Engineer: The target is the HsdS protein of Helicobacter pylori: MSEWQTFCLKDLGKIVGGATPPTNNPKNYGNKIAWITPKDLSTLQGRYIKKGSRSISRLGFKSCSCALLPKHAILFSSRAPIGYVAIAKKRLCTNQGFKSIIPNKKIYFEFLYYLLKYHKDNISNIGGGTTFKKFQGLL

The starting antibody Fv has a heavy chain (HC) and a light chain (LC), each numbered sequentially: VH: EVKLVESGEGLVKPGGSLKLSCAASGFDYLVLLMSWVRQTPEKRLDWVAYIKTSDMSKYYADTVKGRFTISRDNARNTLYLQMSSLKSEDTAMYYCTRRIYTPKTGLREVWGTGTTVTVSS VL: DIVMTQSQKFMSTSVGDRVSVTCKASQNVNKYVAWYQQKSGQSPKVVIYSASTRQSGVPDRFTGSGSGTDFTLTISNVQSEDLAEYFCHQRYSSSRTFGGGTKLEIK

The two are predicted to dock like this:
């Protein structure tokens, strides 16, 4: 569409990766911090997620490079498979299979969710500098 | 299929208030714009208010600014128009509209069937 | 406000003909013009947006053209179902305005 413009994912918010606590220490896992994997999104009904099949402990969170995503961050699976999208219902973190976005104040989080959902194929081809078409000219 | 259904029709005296609702069917599509547009008895189309869904900014026609409020309830997939200080020139058929996008259909604009507001003493 | 003028209030044509509906903006609106069709007893529907892009499901006999201030909706091979009123609409400014309409009659 001629009124669409390209922009990088970095222009929409802060990009946050995830991590996996060492699995050989069961104390890293528990019931404290919701921790999402792409498998948790594969069966998700609707657009919001608040927990996965496993949670991690505070020890597990500190044992790896996890970042805590705020409510309304957009989870985007970046591998195995690429393209699952969900909205954080509460504070949570993810494994390394995600490239999630904390929206900046200029974009509404549900709009960002649908933008990613309908342009996921374009996202997979861009590596670190993800490009979207901008919808502004169609309003 | 996307459908919009307005409600809240009424006959009100000048200075009165009325709230219109627009329920949308549940959908899996990108909403770009949510609007209210009215058609006067003379068939003139006037935009009234809209929400840009990218950032939820709200816009009003000068003729309704300060008297009408557009809002939404995302959980109920419903758009509202709160009207106050109504004037005879607000008499019209009120339509809600959405501009939407899906990869399959591209850009589309969907209109409801309309709801009537009559302002008369 | 940007005034959208449709100088032809009524137009008559015959099935199979070609008809053009014109719209003039009071200032430059780039390509941010849409065309609406309204059949009797129905709500308006978009047929063209961005001056020349057809909405999905609109027959290719409908074409839009123009930029800046002068815009045209052309209907080739007019059909009886094209009996309607046609409105132009600018989306250039936040204060969006419609033309006064052109009623198309089919002989």
């Amino acid at each position: 569409m001629s009124e669409w413009q390209t922009f990088c994912l970095k222009d929409l918010g802060k990009i946050v990766g995830g991590a996996t606590p060492p699995t050989n220490n069961p104390k890293n896992y528990g019931n404290k911090i919701a921790w999402i994997t792409p498998k948790d999104l594969s069966t998700l009904q609707g657009r919001y997620i608040k927990k996965g099949s496993r949670s991690i402990s505070r020890l597990g969170f500190k044992s790896c490079s996890c970042a805590l995503l705020p409510k309304h961050a957009i989870l985007f699976s970046s591998r195995a498979p690429i393209g699952y999208v969900a909205i954080a219902k509460k504070r949570l973190c993810t494994n390394q299979g995600f490239k999630s976005i904390i929206p900046n104040k200029k974009i509404y989080f549900e709009f960002l969710y649908y933008l990613l959902k309908y342009h996921k194929d374009n996202i997979s081809n861009i590596g670190g500098g993800t490009t979207f078409k901008k919808f502004q000219g169609l309003l | 299929e996307v459908k919009l259904v307005e409600s809240g029709e009424g006959l009100v005296k000048p200075g009165g208030s009325l709230k219109l609702s627009c329920a949308a069917s549940g959908f899996d599509y990108l909403v770009l714009l949510m609007s209210w547009v009215r058609q006067t008895p003379e068939k003139r189309l006037d935009w009234v208010a809209y929400i840009k869904t990218s950032d939820m900014s709200k816009y009003y026609a000068d003729t309704v600014k300060g008297r009408f409020t557009i809002s939404r309830d995302n959980a109920r997939n419903t758009l509202y128009l709160q009207m106050s200080s109504l004037k005879s020139e607000d008499t019209a058929m009120y339509y809600c509209t959405r501009r939407i996008y899906t990869p399959k259909t591209g850009l589309r604009e969907v209109w409801g069937t309309g709801t009537t507001v009559t302002v008369s003493s | 406000d940007i005034v959208m003028t449709q100088s032809q209030k009524f137009m008559s044509t015959s099935v199979g003909d070609r008809v053009s509906v014109t719209c003039k903006a009071s200032q430059n609106v780039n390509k941010y013009v849409a065309w609406y069709q309204q059949k009797s007893g129905q709500s308006p529907k978009v047929v063209i947006y961005s001056a020349s892009t057809r909405q999905s499901g609109v027959p290719d006999r409908f074409t839009g053209s123009g930029s800046g201030t002068d815009f045209t909706l052309t209907i080739s091979n007019v059909q009886s179902e094209d009996l309607a009123e046609y409105f132009c609409h600018q989306r250039y400014s936040s204060s969006r305005t419609f033309g006064g309409g052109t009623k198309l009659e089919i002989k």

How does it sit?

Analyst: All structures and outcomes here are computed predictions, unverified by measurement. HC Leu30 and Leu32 cover an aromatic patch formed by target Phe111, Tyr114, Tyr118 and Phe135. HC Ser54 pairs backbones with target Tyr108, and HC Asp28 forms a salt bridge with target Lys117. HC Arg99 and LC Arg96 hydrogen-bond to the backbone of target Leu139.

Engineer: What do HC S54K and L107Y do?

Analyst: The calculation is indifferent, so the starting design stays. HC Lys54 keeps serine's backbone bond and contact with target Phe111, while HC Tyr107 rests on target Leu138 as leucine does.

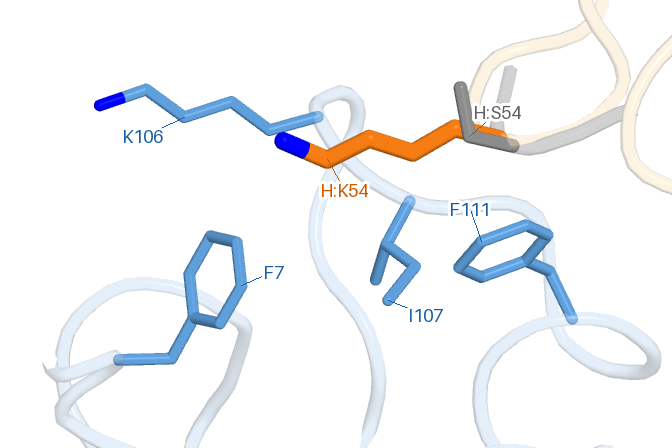
HC S54K near target Phe7, Ile107 and Phe111, with the old side chain gray, the new orange and target residues blue. Only one of the repeated predictions is pictured each time, with dashes for its possible hydrogen bonds; the description keeps to bonds found in a majority of the models.

Engineer: And HC L30N, S54F and L107Y?

Analyst: This variant is favored and becomes the best design so far. HC Phe54 reaches target Phe7, Leu12 and Ile107 as well as Phe111, and HC Tyr107 adds target Phe135. That hydrophobic burial plausibly outweighs HC Asn30 losing target Tyr118 and Phe135, though no substitution is isolated.

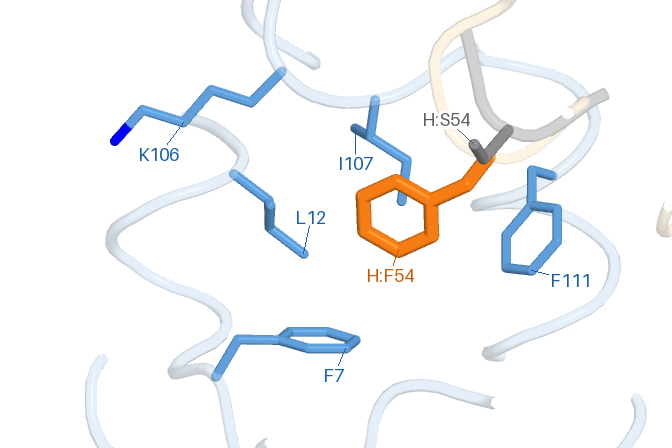
HC S54F among target Phe7, Leu12, Ile107 and Phe111.

Engineer: What about HC Y29S, F54T and Y107L?

Analyst: The calculation strongly disfavors them. No reliable pose emerges, so contacts cannot explain it, but removing three aromatic rings may sacrifice too much packing.

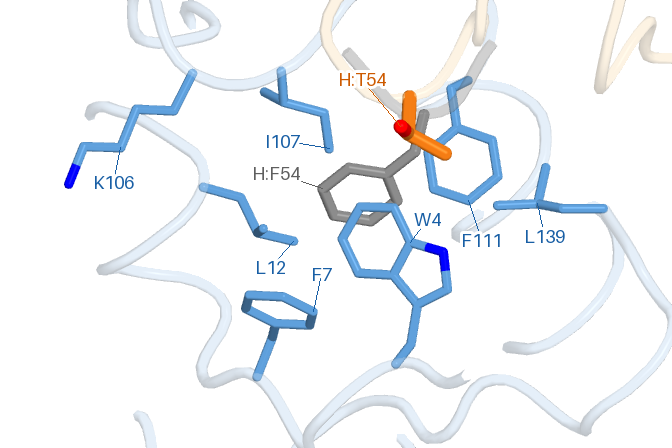
HC F54T with target Phe7, Leu12, Ile107 and Phe111.

Engineer: HC Y29H with N30V?

Analyst: Strongly disfavored. HC His29 only grazes the target, as tyrosine does. HC Val30 trades target Phe111 for Tyr118, which HC Tyr101 loses. A short, branched side chain may fit this patch poorly.

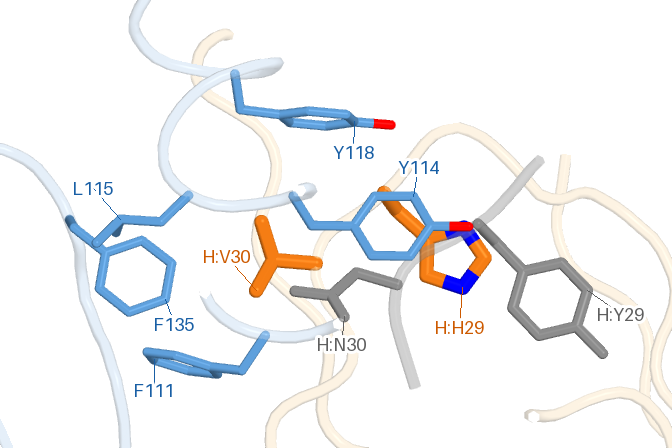
HC N30V and Y29H beside target Phe111, Tyr114 and Tyr118.

Engineer: How do HC N30L and R108I fare?

Analyst: They are favored, and both carry forward. The restored HC Leu30 regains target Tyr118 and Phe135, suggesting that leucine suits these rings better than a polar amide. HC Asp28 also gains a hydrogen bond to target Tyr114. HC position 108 makes no lasting contact either way, though it could contribute indirectly.

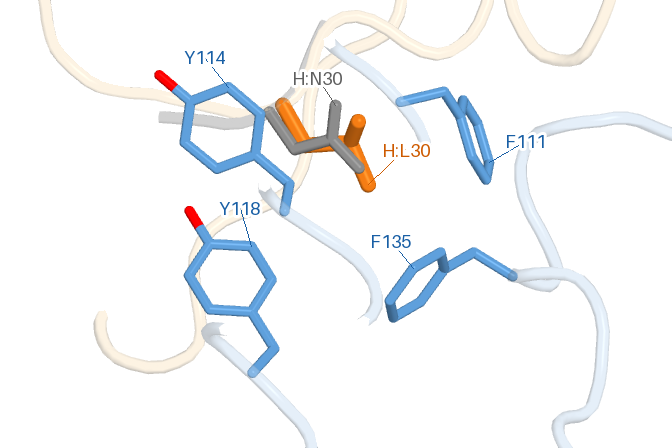
HC N30L with target Phe111, Tyr114, Tyr118 and Phe135.

Engineer: And HC M56G plus Y107L?

Analyst: That pair is disfavored by a wide margin. Lacking a side chain, HC Gly56 gives up most of methionine's contact with target Tyr108, and HC Leu107 loses the contact tyrosine now makes with target Gly137. Either loss could matter.

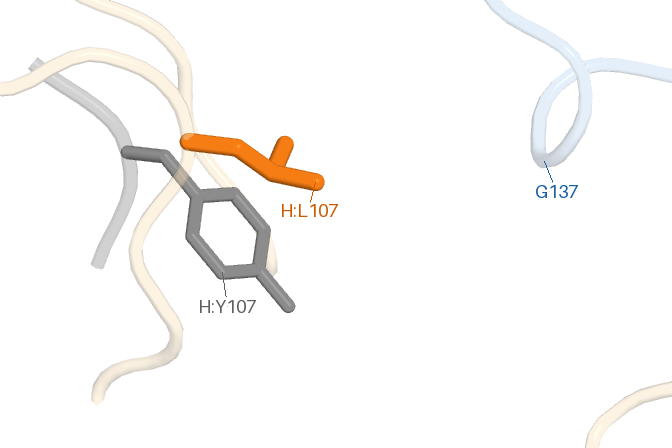
HC Y107L near target Gly137.

Engineer: What happens with HC L30Y and F54L?

Analyst: The variant is heavily disfavored. HC Tyr30 misses target Phe135, HC Leu54 loses target Phe7 and Lys134, and HC Leu32 leaves target Phe111. Tyrosine may be too bulky for the first site, or leucine too small for the second.

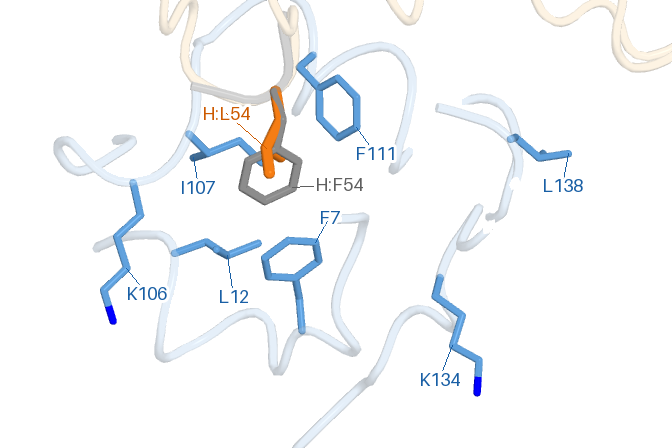
HC F54L with target Phe7, Ile107, Phe111 and Lys134.

Engineer: HC Y101D and Y107L?

Analyst: The calculation has no real preference, so neither is kept. HC Asp101 abandons target Tyr118 and Phe135, but HC Leu107 picks up that phenylalanine, perhaps compensating. This tolerance hints that HC M56G is the costlier half of the earlier pair.

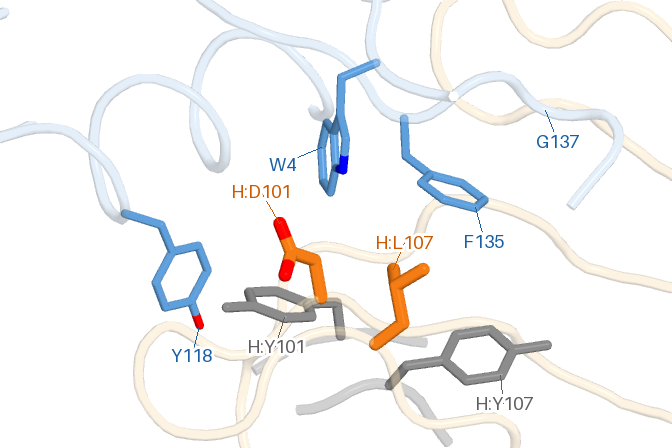
HC Y107L and Y101D near target Trp4, Tyr118, Phe135 and Gly137.

Engineer: What about HC Y29F with R99A?

Analyst: They are strongly disfavored. The pose shifts, HC Ala99 cannot replace arginine's hydrogen bonds to the backbone of target Gly137 and Leu139, and HC residues 28 and 29 lose theirs to target Tyr114. These polar links probably help orient the antibody.

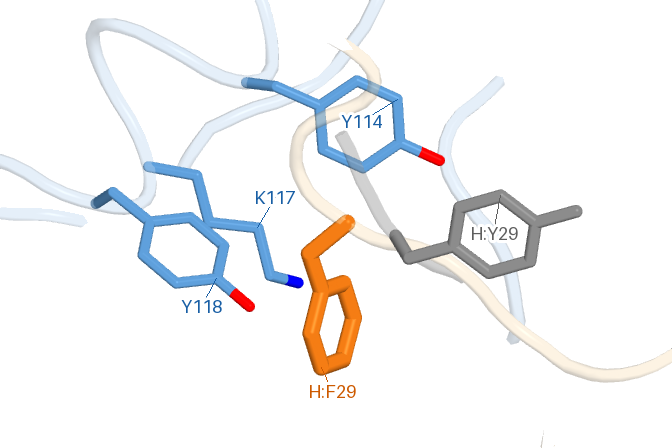
HC Y29F beside target Tyr114, Lys117 and Tyr118.

Engineer: And HC D55F with R99G?

Analyst: This variant is also strongly disfavored, and has no dependable placement. Losing the arginine's hydrogen bonds is a plausible cause, but the added phenylalanine may share responsibility.

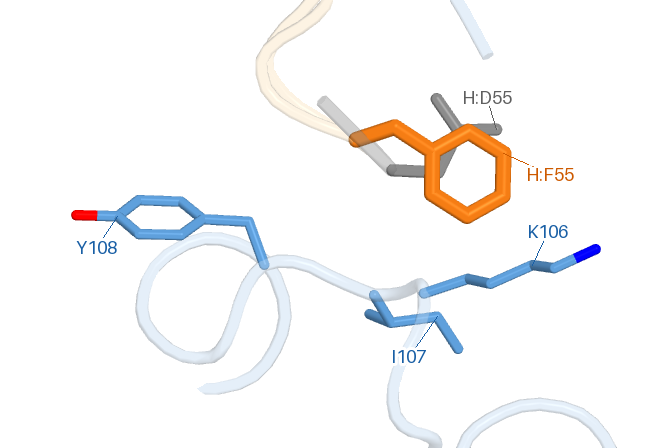
HC D55F near target Lys106, Ile107 and Tyr108.

Engineer: How about HC D55F with Y101I?

Analyst: The calculation disfavors it heavily, and the contacts do not show why. HC Phe55 settles against target Lys106 and Ile107, HC Ile101 retains target Tyr118 and Phe135, and new hydrogen bonds appear elsewhere. Extra contacts need not improve a design.

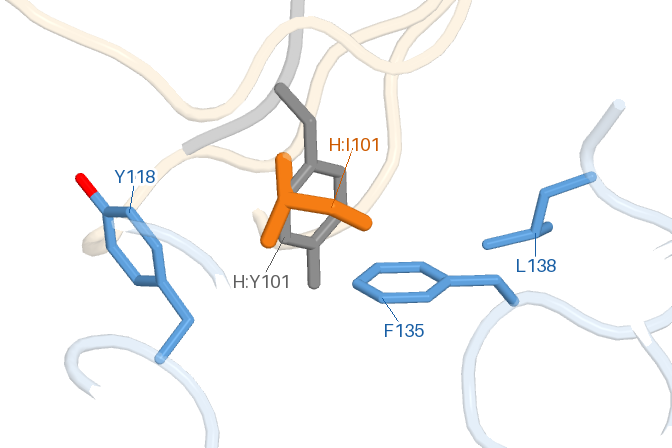
HC Y101I with target Tyr118, Phe135 and Leu138.

Engineer: HC L30Y, L32V and M56T?

Analyst: Together they are strongly disfavored. HC Tyr30 again misses target Phe135, the shorter HC Val32 loses steady contact, and the HC Asp28 salt bridge breaks. HC Thr56 still meets target Tyr108, so disruption around the aromatic patch seems the likelier explanation.

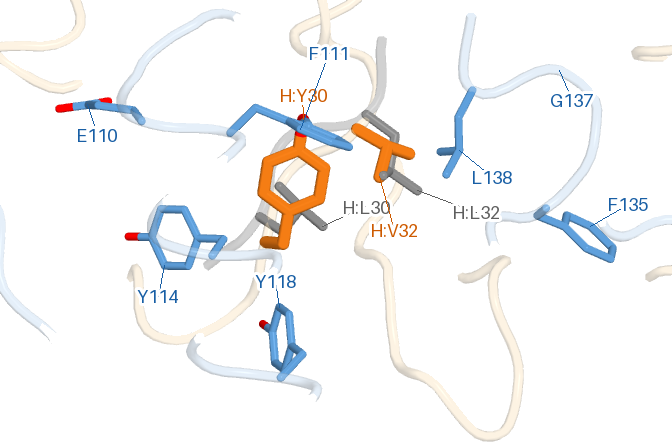
HC L30Y and L32V among target Phe111, Tyr114, Tyr118 and Phe135.

Engineer: What do HC T53I and R99W give?

Analyst: A heavily disfavored variant, with no trustworthy pose to interpret. Every replacement of HC Arg99 fares badly, suggesting that its long, hydrogen-donating side chain matters, although each comes with another substitution.

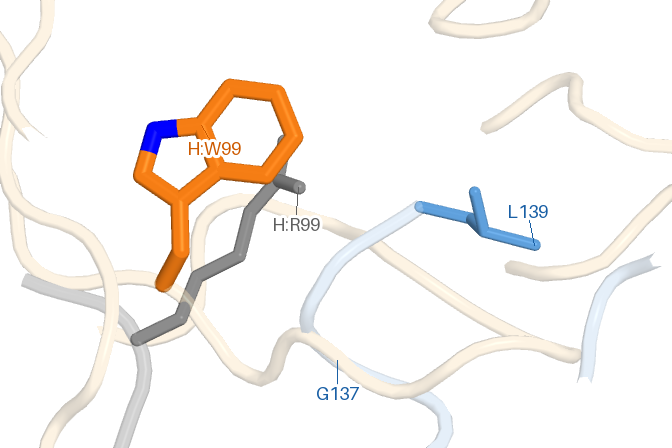
HC R99W laid onto the earlier design's pose, near target Gly137 and Leu139.

Engineer: And HC L32Y with LC Y92F?

Analyst: Strongly disfavored, and its placement is uncertain. Beforehand, HC Leu32 nestles against target Phe111 and Phe135, whereas LC Tyr92 merely brushes target Met1. Crowding by the larger HC Tyr32 is a reasonable guess.

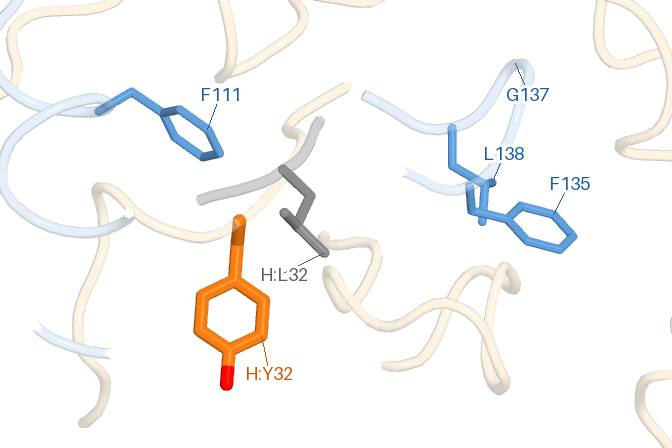
HC L32Y near target Phe111 and Phe135.

Engineer: What about HC T53G and LC S94T?

Analyst: The calculation favors them, and both are kept. Their contacts offer no explanation: HC position 53 still skims target Tyr108 and Phe111, and LC position 94 has no stable partner. Glycine might let the loop carrying HC Phe54 relax.

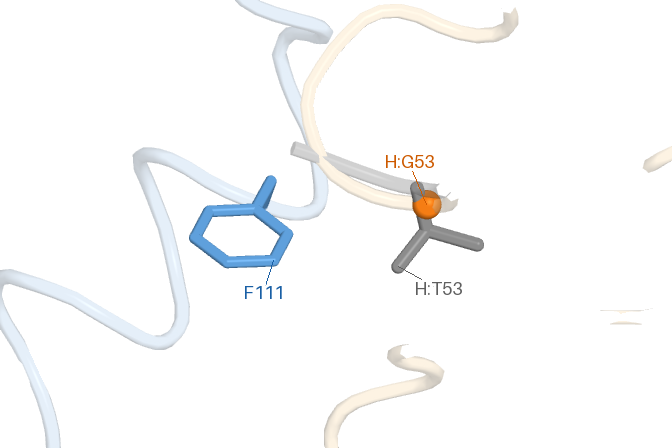
HC T53G beside target Phe111.

Engineer: Which design comes out best overall?

Analyst: The one carrying HC T53G, S54F, L107Y and R108I with LC S94T, which is strongly favored over the start and has a confidently predicted interface: VH: EVKLVESGEGLVKPGGSLKLSCAASGFDYLVLLMSWVRQTPEKRLDWVAYIKGFDMSKYYADTVKGRFTISRDNARNTLYLQMSSLKSEDTAMYYCTRRIYTPKTGYIEVWGTGTTVTVSS VL: DIVMTQSQKFMSTSVGDRVSVTCKASQNVNKYVAWYQQKSGQSPKVVIYSASTRQSGVPDRFTGSGSGTDFTLTISNVQSEDLAEYFCHQRYSTSRTFGGGTKLEIK

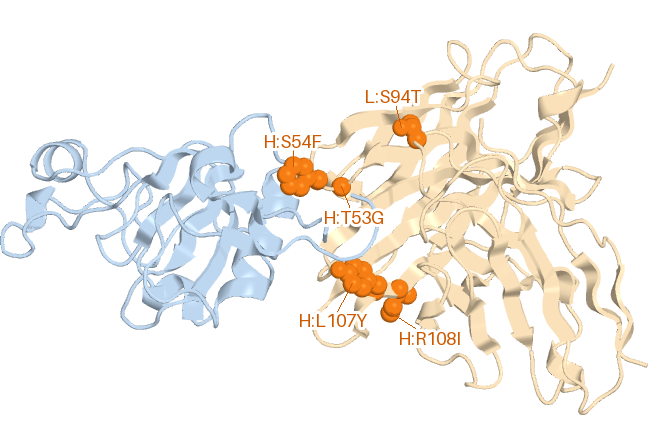
The final complex, with the target pale blue, the binder pale orange and side chains that differ from the start as orange spheres.

Engineer: So what does this target want from a binder?

Analyst: The predictions favor a closely fitted hydrophobic core: leucines at HC 30 and 32 against target Phe111 and Phe135, phenylalanine at HC 54 reaching target Phe7 and Ile107, and methionine at HC 56 over target Tyr108. Around it, they favor keeping acidic HC Asp28 opposite target Lys117, the backbone pairing with target Tyr108, and HC Tyr29 and Arg99. HC Tyr101 and Tyr107 add packing but appear more replaceable, and glycine may help at HC 53.

With the caution that substitutions come in groups, the predictions argue against tyrosine or valine at HC 30 and 32, shrinking HC 54 or 56, phenylalanine at HC 55, and replacing HC Arg99.